# A helical minibinder on the aromatic face of a glyoxalase

The binder covers a largely hydrophobic surface of a glyoxalase from Rathayibacter, where strands, loops and a short helix present aromatic side chains, bordered by polar and acidic ones. All structures here are predicted, and every change in binding is a model's assessment of those structures rather than a measurement.

Target sequence: MAVDSIFVNLPVTDLGRSTAFYTALGWSVNPLFSNEDAACIVASEHVYAMLLVHPFFSTFTSKTIIDAKDEVQALFALSVGSREEVDQLLKRGLEAGGAEPVPVQDLGFMYSRDLEDPDGHIWEFLHMDPAAAEAGPPAS

Starting minibinder, 83 residues: NFELEYLTKLIGSMVGKQARVVRGEKQDAENKRILRKLEKLAEEVEEVAESNWSDERIPRELKRIFEEMQKVAKMFLAWDKKQ

In silico complex, binder last:
């Protein structure tokens, strides 16, 4: 069986703030399933983020929800179609109140920038050069 | 309809996870009531998934089920806090 889609449940402390951040990136909100406790964010056809206030998130697990300002649960890497799209996402995210916690990574065959959201969750946006990806990494 | 599939999976997953927590806890009247509500919601989600209902009805029913699930989640949180 092939995996079809990913739904990332993210604990957020301020749903309105986080919804505004993700829509500023250019991602859409499914209004049918957005209310005071949850927001359904559509990054692309098969990539979704469900923003959940902490009380609702805690109904899914007995584990402690981390403080993403000081602790990390995961880094979420998303490929995009160009270096320009990576830069546009970072520009929109920084203007919307996010942060860039690490320097840009430019390896020639891959271009990557990290974006931290208002809660501290990190998205890594990357672009692989199709020609370089086919040839493999250069010899160092 | 990827929205229906997404919400069916989301609601079903949430109900399943909550039912496991409820089943694993001390059995009392409120615990059993919460479990019954979760089981009913699972049935309602399956009914929508198997339906040939209209493009207007399906989203309306999923929204109602999602909101009821949130009410049940609040009941579980209140119960859990008292333990």
């Amino acid at each position: 069986m092939a995996v079809d889609s990913i739904f990332v449940n993210l604990p957020v402390t301020d749903l309105g703030r986080s919804t505004a951040f993700y829509t500023a990136l250019g991602w859409s909100v499914n209004p049918l399933f957005s209310n005071e406790d949850a927001a359904c964010i559509v990054a692309s056809e098969h990539v979704y983020a469900m923003l959940l206030v902490h009380p609702f998130f805690s109904t899914f697990t007995s584990k402690t929800i981390i403080d993403a300002k000081d602790e990390v649960q995961a880094l979420f890497a998303l490929s995009v179609g160009s270096r320009e799209e990576v830069d546009q996402l970072l520009k929109r995210g920084l203007e919307a109140g996010g942060a860039e916690p690490v320097p840009v990574q430019d390896l020639g065959f891959m271009y990557s920038r990290d974006l931290e959201d208002p809660d501290g969750h990190i998205w890594e946006f990357l672009h692989m050069d199709p020609a370089a990806a086919e040839a493999g990494p250069p010899a160092s | 309809n990827f929205e229906l599939e997404y919400l069916t999976k989301l609601i079903g997953s949430m109900v399943g996870k909550q039912a496991r927590v409820v089943r694993g806890e001390k059995q009392d009247a409120e615990n059993k009531r919460i479990l019954r509500k979760l089981e009913k919601l699972a049935e309602e989600v399956e009914e929508v998934a198997e339906s040939n209902w209209s493009d207007e009805r399906i989203p309306r029913e999923l929204k109602r089920i999602f909101e009821e699930m949130q009410k049940v989640a609040k009941m579980f949180l209140a119960w859990d806090k008292k333990q």

The binder meets the target with helices 1 and 3. On helix 1, Tyr6 lies against the target's Phe7 and Met50, while Met14 and Lys17 cover its Phe60. On helix 3, Phe66 sits among the target's Phe33, Ala38 and Phe56. Each variant is built from and compared with the parent sequence, meaning the best design so far.

## The aromatic patch and neighbouring Leu32

L7E+M14E is a predicted loss, so the starting design remains the parent sequence. Binder Leu7 only grazes target Phe33, and binder Met14 rests on target Phe60. With glutamates in their place, the binder cannot be positioned reliably. The cost of putting charges against aromatic rings is a likely cause, though either mutation could be responsible.

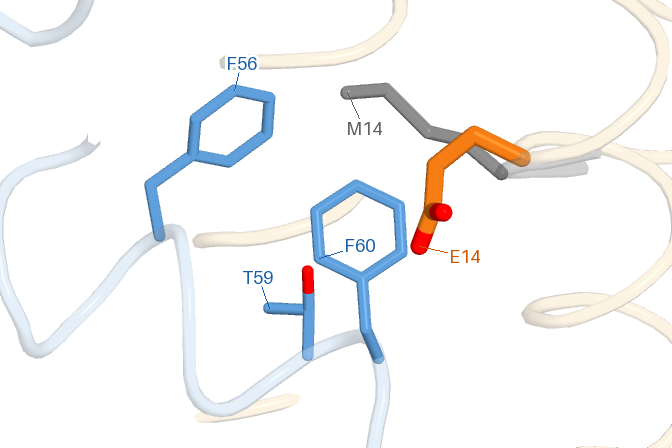
M14E laid onto the parent pose near target Phe56, Thr59 and Phe60, with the old side chain gray, the new one orange and target residues blue. Only one of the repeated predictions is pictured each time, with dashes for its possible hydrogen bonds; the text follows the consensus of the predictions, so the two can differ.

K63M is expected to help and enters the parent sequence. On helix 3, both lysine and methionine lie against target Leu32, but methionine brings no charge to that nonpolar neighbour. The pose also shifts, bringing binder Phe2, Leu10 and Ile11 against target Glu45, Phe7 and Phe33, respectively. The benefit may therefore come from how this particular sequence settles as a whole.

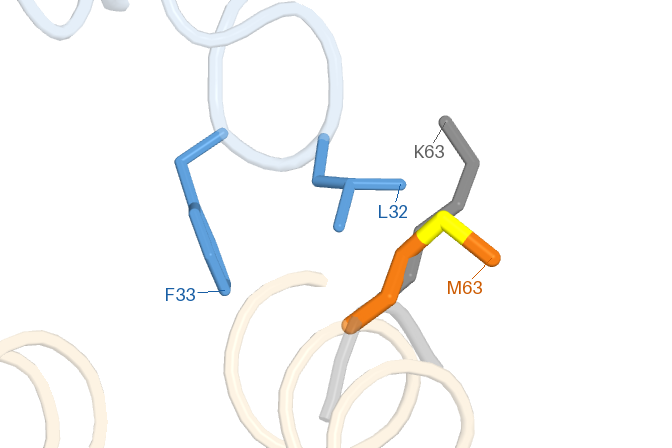
K63M beside target Leu32 and Phe33.

I11L gives a large predicted loss and is set aside. Ile11, on helix 1, touches target Phe33, whereas the leucine variant has no dependable pose. The two side chains have the same size and differ only in branching, and the contacts do not explain so large an effect.

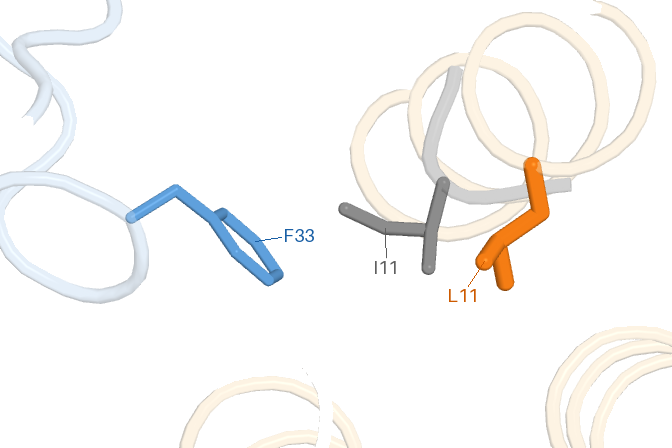
I11L laid onto the parent pose beside target Phe33.

## The target's central loop and short helix

K74M is expected to hurt badly, and lysine stays. Lys74 on helix 3 forms a salt bridge with Glu36 in a target loop, and with methionine the binder's placement becomes uncertain. Methionine resembles the hydrocarbon stem of lysine but lacks its charged tip, which suggests that the charge is what counts here.

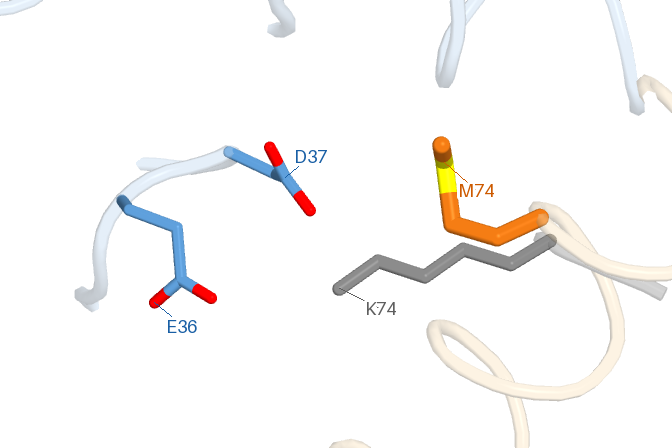
K74M near target Glu36 and Asp37.

M14Q+Q18R+L62F brings a large predicted loss and is dropped. In the parent sequence, Met14 nestles among target Met50, Phe56 and Phe60. Binder Gln18 hydrogen-bonds to target Thr59 and leans on Phe60, while binder Leu62 meets target Phe33. No trustworthy pose emerges for the variant. A polar group at position 14 plausibly suits those greasy surroundings poorly, as with the earlier glutamate, but the three effects cannot be separated.

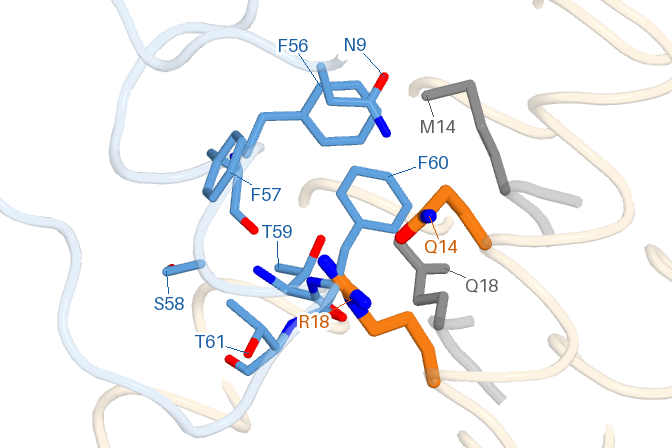
M14Q+Q18R laid onto the parent pose near target Phe56, Thr59, Phe60 and Thr61.

With M63I, predicted binding is essentially unchanged, so Met63 stays. Isoleucine keeps the contact with target Leu32 and also reaches Phe33. Touching more of the target does not by itself make a better design.

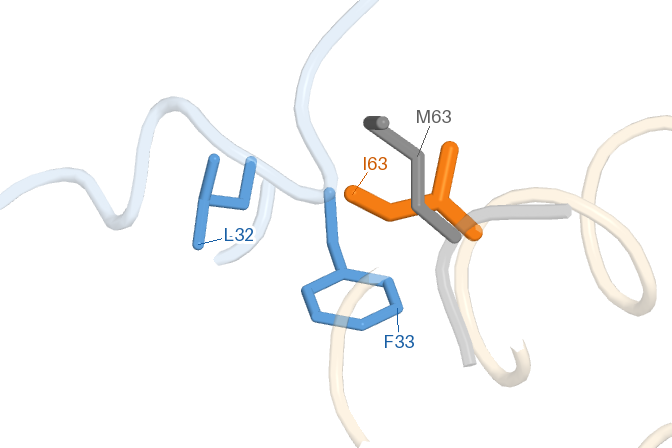
M63I next to target Leu32 and Phe33.

K17R+M69L+D80R yields a predicted gain, and all three mutations are carried forward. Binder positions 17 and 69 touch target Phe60 both before and after. Near the end of helix 3, Asp80 has no stable partner, but the longer Arg80 hydrogen-bonds to the backbone of target Ser58. Binder Gln70 also gains a hydrogen bond to target Asp37, and binder Phe76 settles against target Thr59. The new backbone bond is an attractive explanation, although this variant does not isolate it.

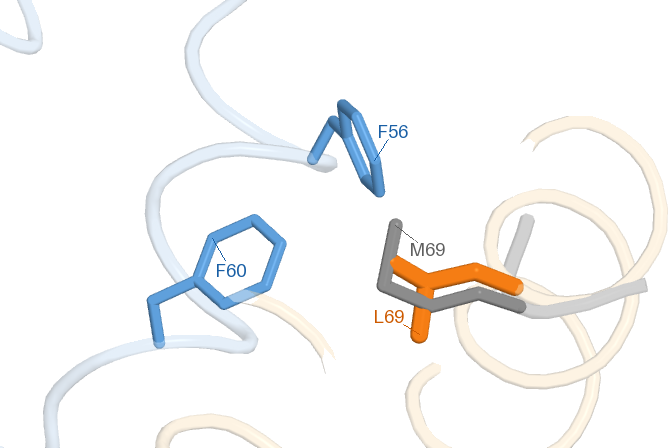
M69L beside target Phe56 and Phe60.

## The two ends of the interface

Y6M is a predicted gain and joins the parent sequence. Tyr6, early in helix 1, hydrogen-bonds to target Asp4 and lies against Asp4, Ser5, Phe7, His46 and Tyr48. Methionine gives up Asp4 and keeps the rest. A flexible chain may fit between these residues more comfortably than a rigid ring, enough to outweigh the lost hydrogen bond.

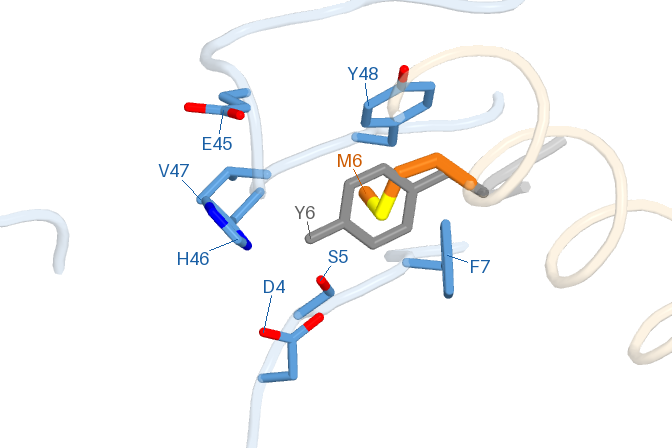
Y6M among target Asp4, Ser5, Phe7, His46 and Tyr48.

E3W is expected to hurt severely and is not kept. Binder Glu3 hydrogen-bonds to Asn30 in a target loop, and the tryptophan variant cannot be placed with confidence. Losing that bond, crowding the loop with a bulky ring, or both could account for the result.

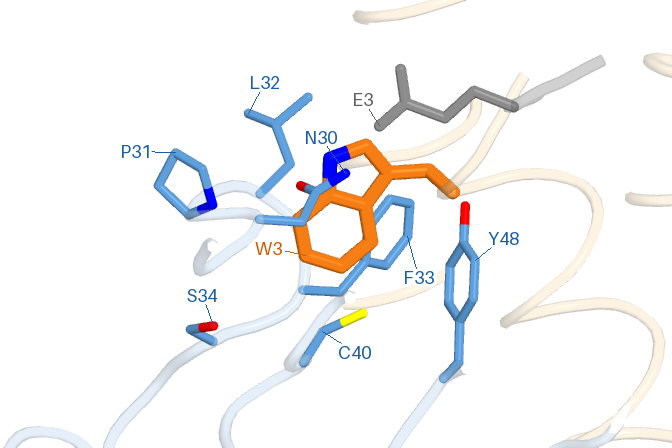
E3W laid onto the parent pose near target Asn30, Leu32, Phe33 and Tyr48.

For M6I+R80Y the outcome is a predicted loss, and the parent sequence stands. Binder Ile6 still touches target Phe7 and Tyr48 but no longer Ser5 or His46. Binder Arg80 bonds to the backbone of target Ser58 and Thr61 in the parent, whereas Tyr80 finds no lasting partner. Both ends of the interface appear to loosen, and a new salt bridge from binder Lys74 to target Asp37 evidently does not compensate.

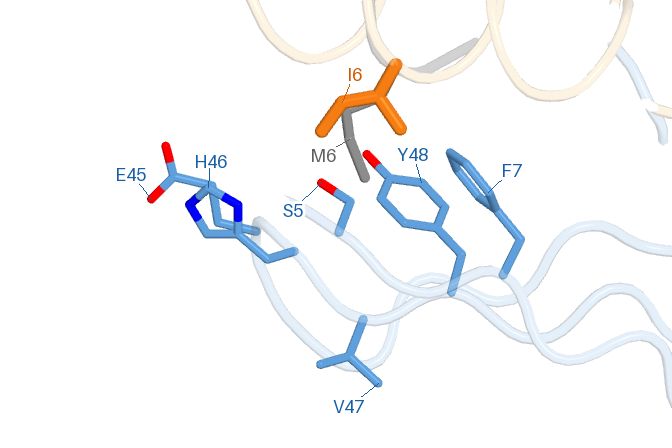
M6I among target Ser5, Phe7, His46 and Tyr48.

## Around target Phe33 and Thr59

L7M+Q18R produces a large predicted loss and is discarded. Binder Leu7 touches target Phe33, and Met7 extends further to Phe7, Cys40 and Tyr48. Binder Arg18 preserves glutamine's hydrogen bond to target Thr59 and its packing with Thr59 and Phe60. Meanwhile, binder Met6 loses target Ser5 and His46, and binder Lys9 loses target Phe7. Met7 may be gaining contacts at its neighbours' expense, but a cost from Arg18 cannot be excluded.

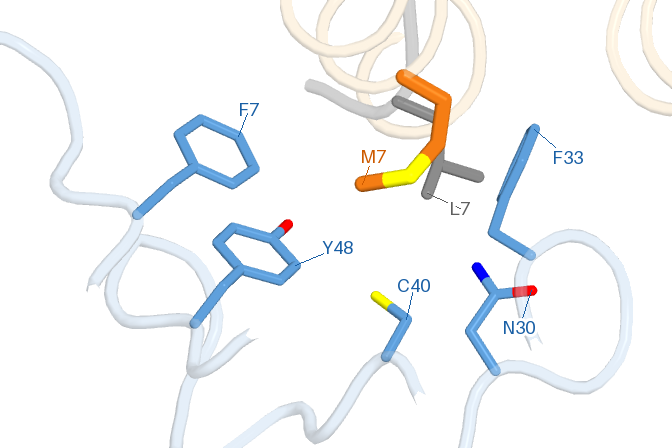
L7M among target Phe7, Phe33, Cys40 and Tyr48.

L77T is predicted to be neutral, so leucine remains. Leu77 on helix 3 rests on target Pro55 and Thr59, which the smaller threonine merely brushes. This peripheral packing seems to contribute little.

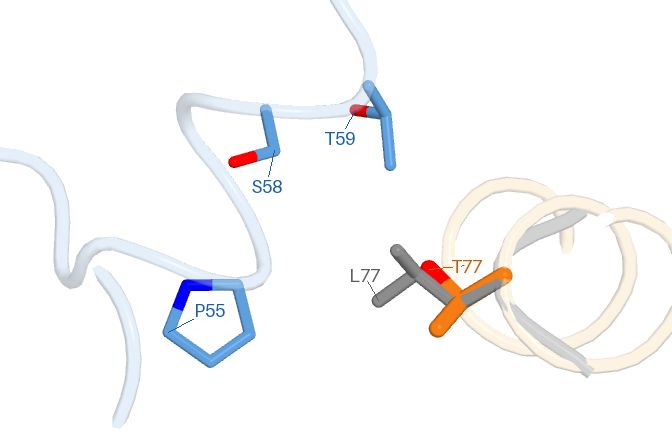
L77T near target Pro55, Ser58 and Thr59.

R17W+L62F+F76S is expected to hurt greatly, and none of it is retained. Binder Trp17 and Phe62 keep their predecessors' target partners, Phe60 and Phe33, but Ser76 loses the contact that Phe76 makes with target Thr59. Elsewhere, binder Met6, Lys9 and Met14 part from target His46, Phe7 and Met50, respectively. The larger rings may nudge helix 1 out of place, though removing Phe76 could matter too.

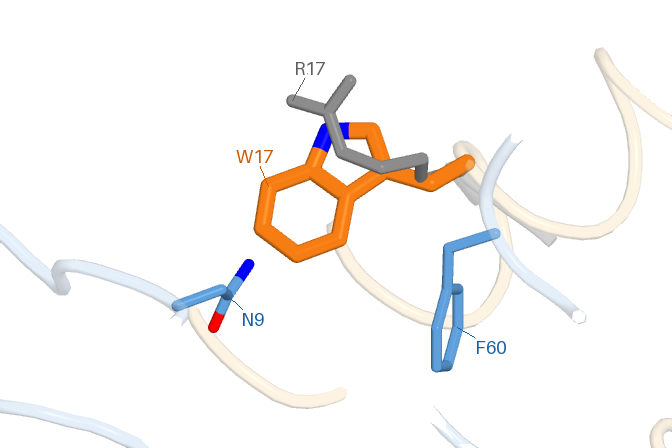
R17W beside target Asn9 and Phe60.

## The polar rim

F2Y makes little difference to predicted binding and is not adopted. At the start of helix 1, either ring lies against target Glu45 and His46, and tyrosine adds hydrogen bonds to Asp4 and His46. Bonds at a rim often just replace bonds to water, which may be why these bring no benefit.

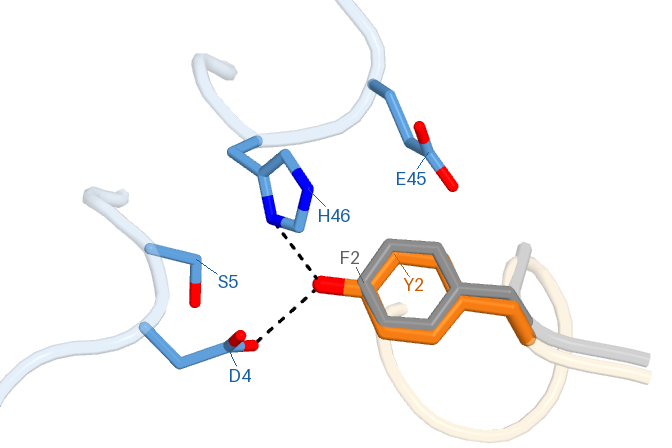
F2Y near target Asp4, Ser5, Glu45 and His46.

Q18M leaves the prediction about level, and Gln18 stays. Methionine keeps the packing against target Thr59 and Phe60 while giving up the hydrogen bond to Thr59. That bond appears dispensable when a side chain of similar length covers the same spot.

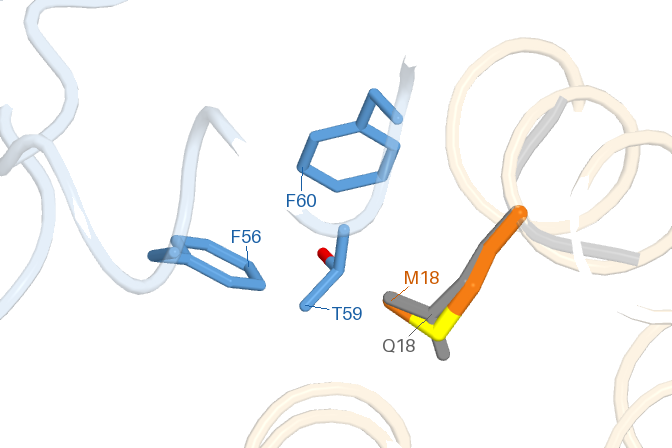
Q18M beside target Phe56, Thr59 and Phe60.

## The hydrophobic centre

F66V+R80H results in a predicted loss, leaving the parent sequence as it is. Binder Phe66 spans target Phe33, Ala38, Met50 and Phe56, whereas valine reaches only Phe33. His80 lacks arginine's bonds to the target backbone, and binder Met6 also slips away from target Ser5, His46 and Tyr48. An underfilled centre and a released helix end are both plausible causes.

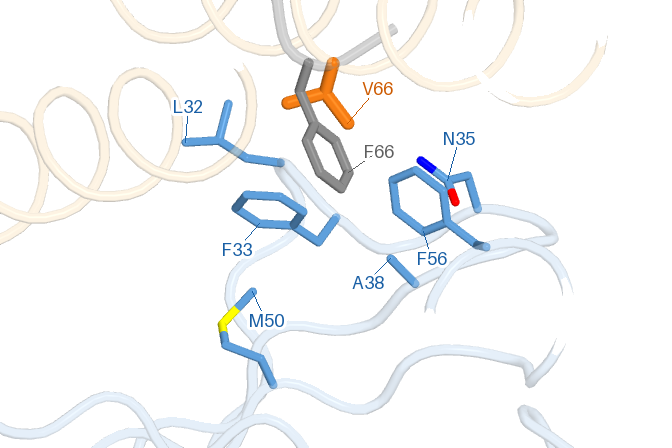
F66V among target Phe33, Ala38, Met50 and Phe56.

I11L+M63K is expected to help and becomes the parent sequence. Leu11 touches target Phe33 as isoleucine does, while Lys63 only skims target Leu32, which methionine rests against. Binder Leu7 gains target Asn30, and binder Leu10 gains target Phe33. On helix 3, Leu69 leaves target Phe60 and Gln70 loses its bond to target Asp37.

In earlier backgrounds, I11L alone is a large predicted loss and Met63 is favored over lysine. The pair may let helix 1 sit better against the loop, or the mutations adopted in between may change what fits. The contacts do not settle which.

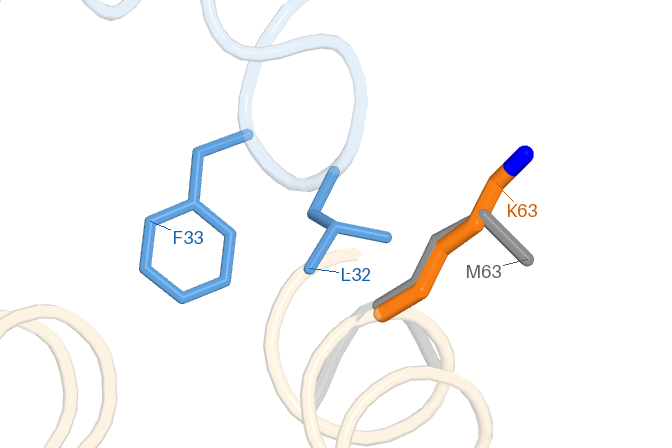
M63K beside target Leu32 and Phe33.

## The interface as a whole

The best design carries Y6M+I11L+K17R+M69L+D80R, with position 63 back at its original lysine. It shows a large predicted gain over the start, and its interface is modelled with confidence.

Its sequence: NFELEMLTKLLGSMVGRQARVVRGEKQDAENKRILRKLEKLAEEVEEVAESNWSDERIPRELKRIFEELQKVAKMFLAWRKKQ

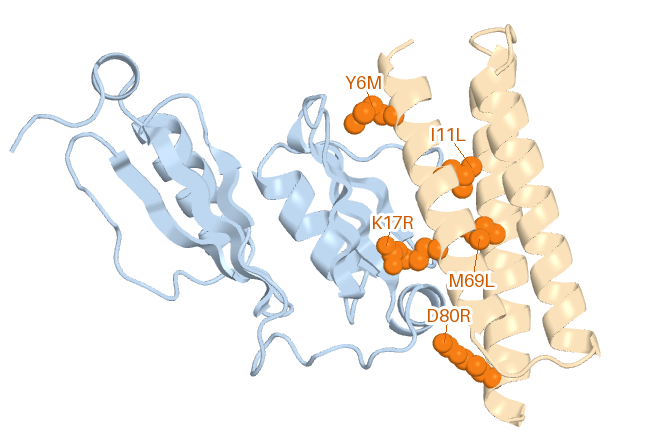
The whole final complex, with the target pale blue, the binder pale orange and side chains that differ from the start as orange spheres.

The predictions favor a binder with a well-fitted hydrophobic centre. Leucines at 7, 10, 11 and 62 gather around target Phe33, while Met14 and the large ring of Phe66 cover target Met50 and Phe56, with Met14 also reaching Phe60. Flexible methionine is preferred to tyrosine at position 6. Around this centre, the favored polar residues are Glu3 for target Asn30, Lys74 for target Glu36 and, on evidence from combined mutations only, Arg80 for the backbone of target Ser58 and Thr61.

Binder positions 2, 18 and 77 tolerate some change, and positions 11 and 63 need judging in the context of the whole sequence. The predictions argue against trading Glu3 or Lys74 for hydrophobic residues. Less directly, they argue against polar groups at 14, a small side chain at 66, and longer or bulkier replacements that cost neighbouring residues their contacts.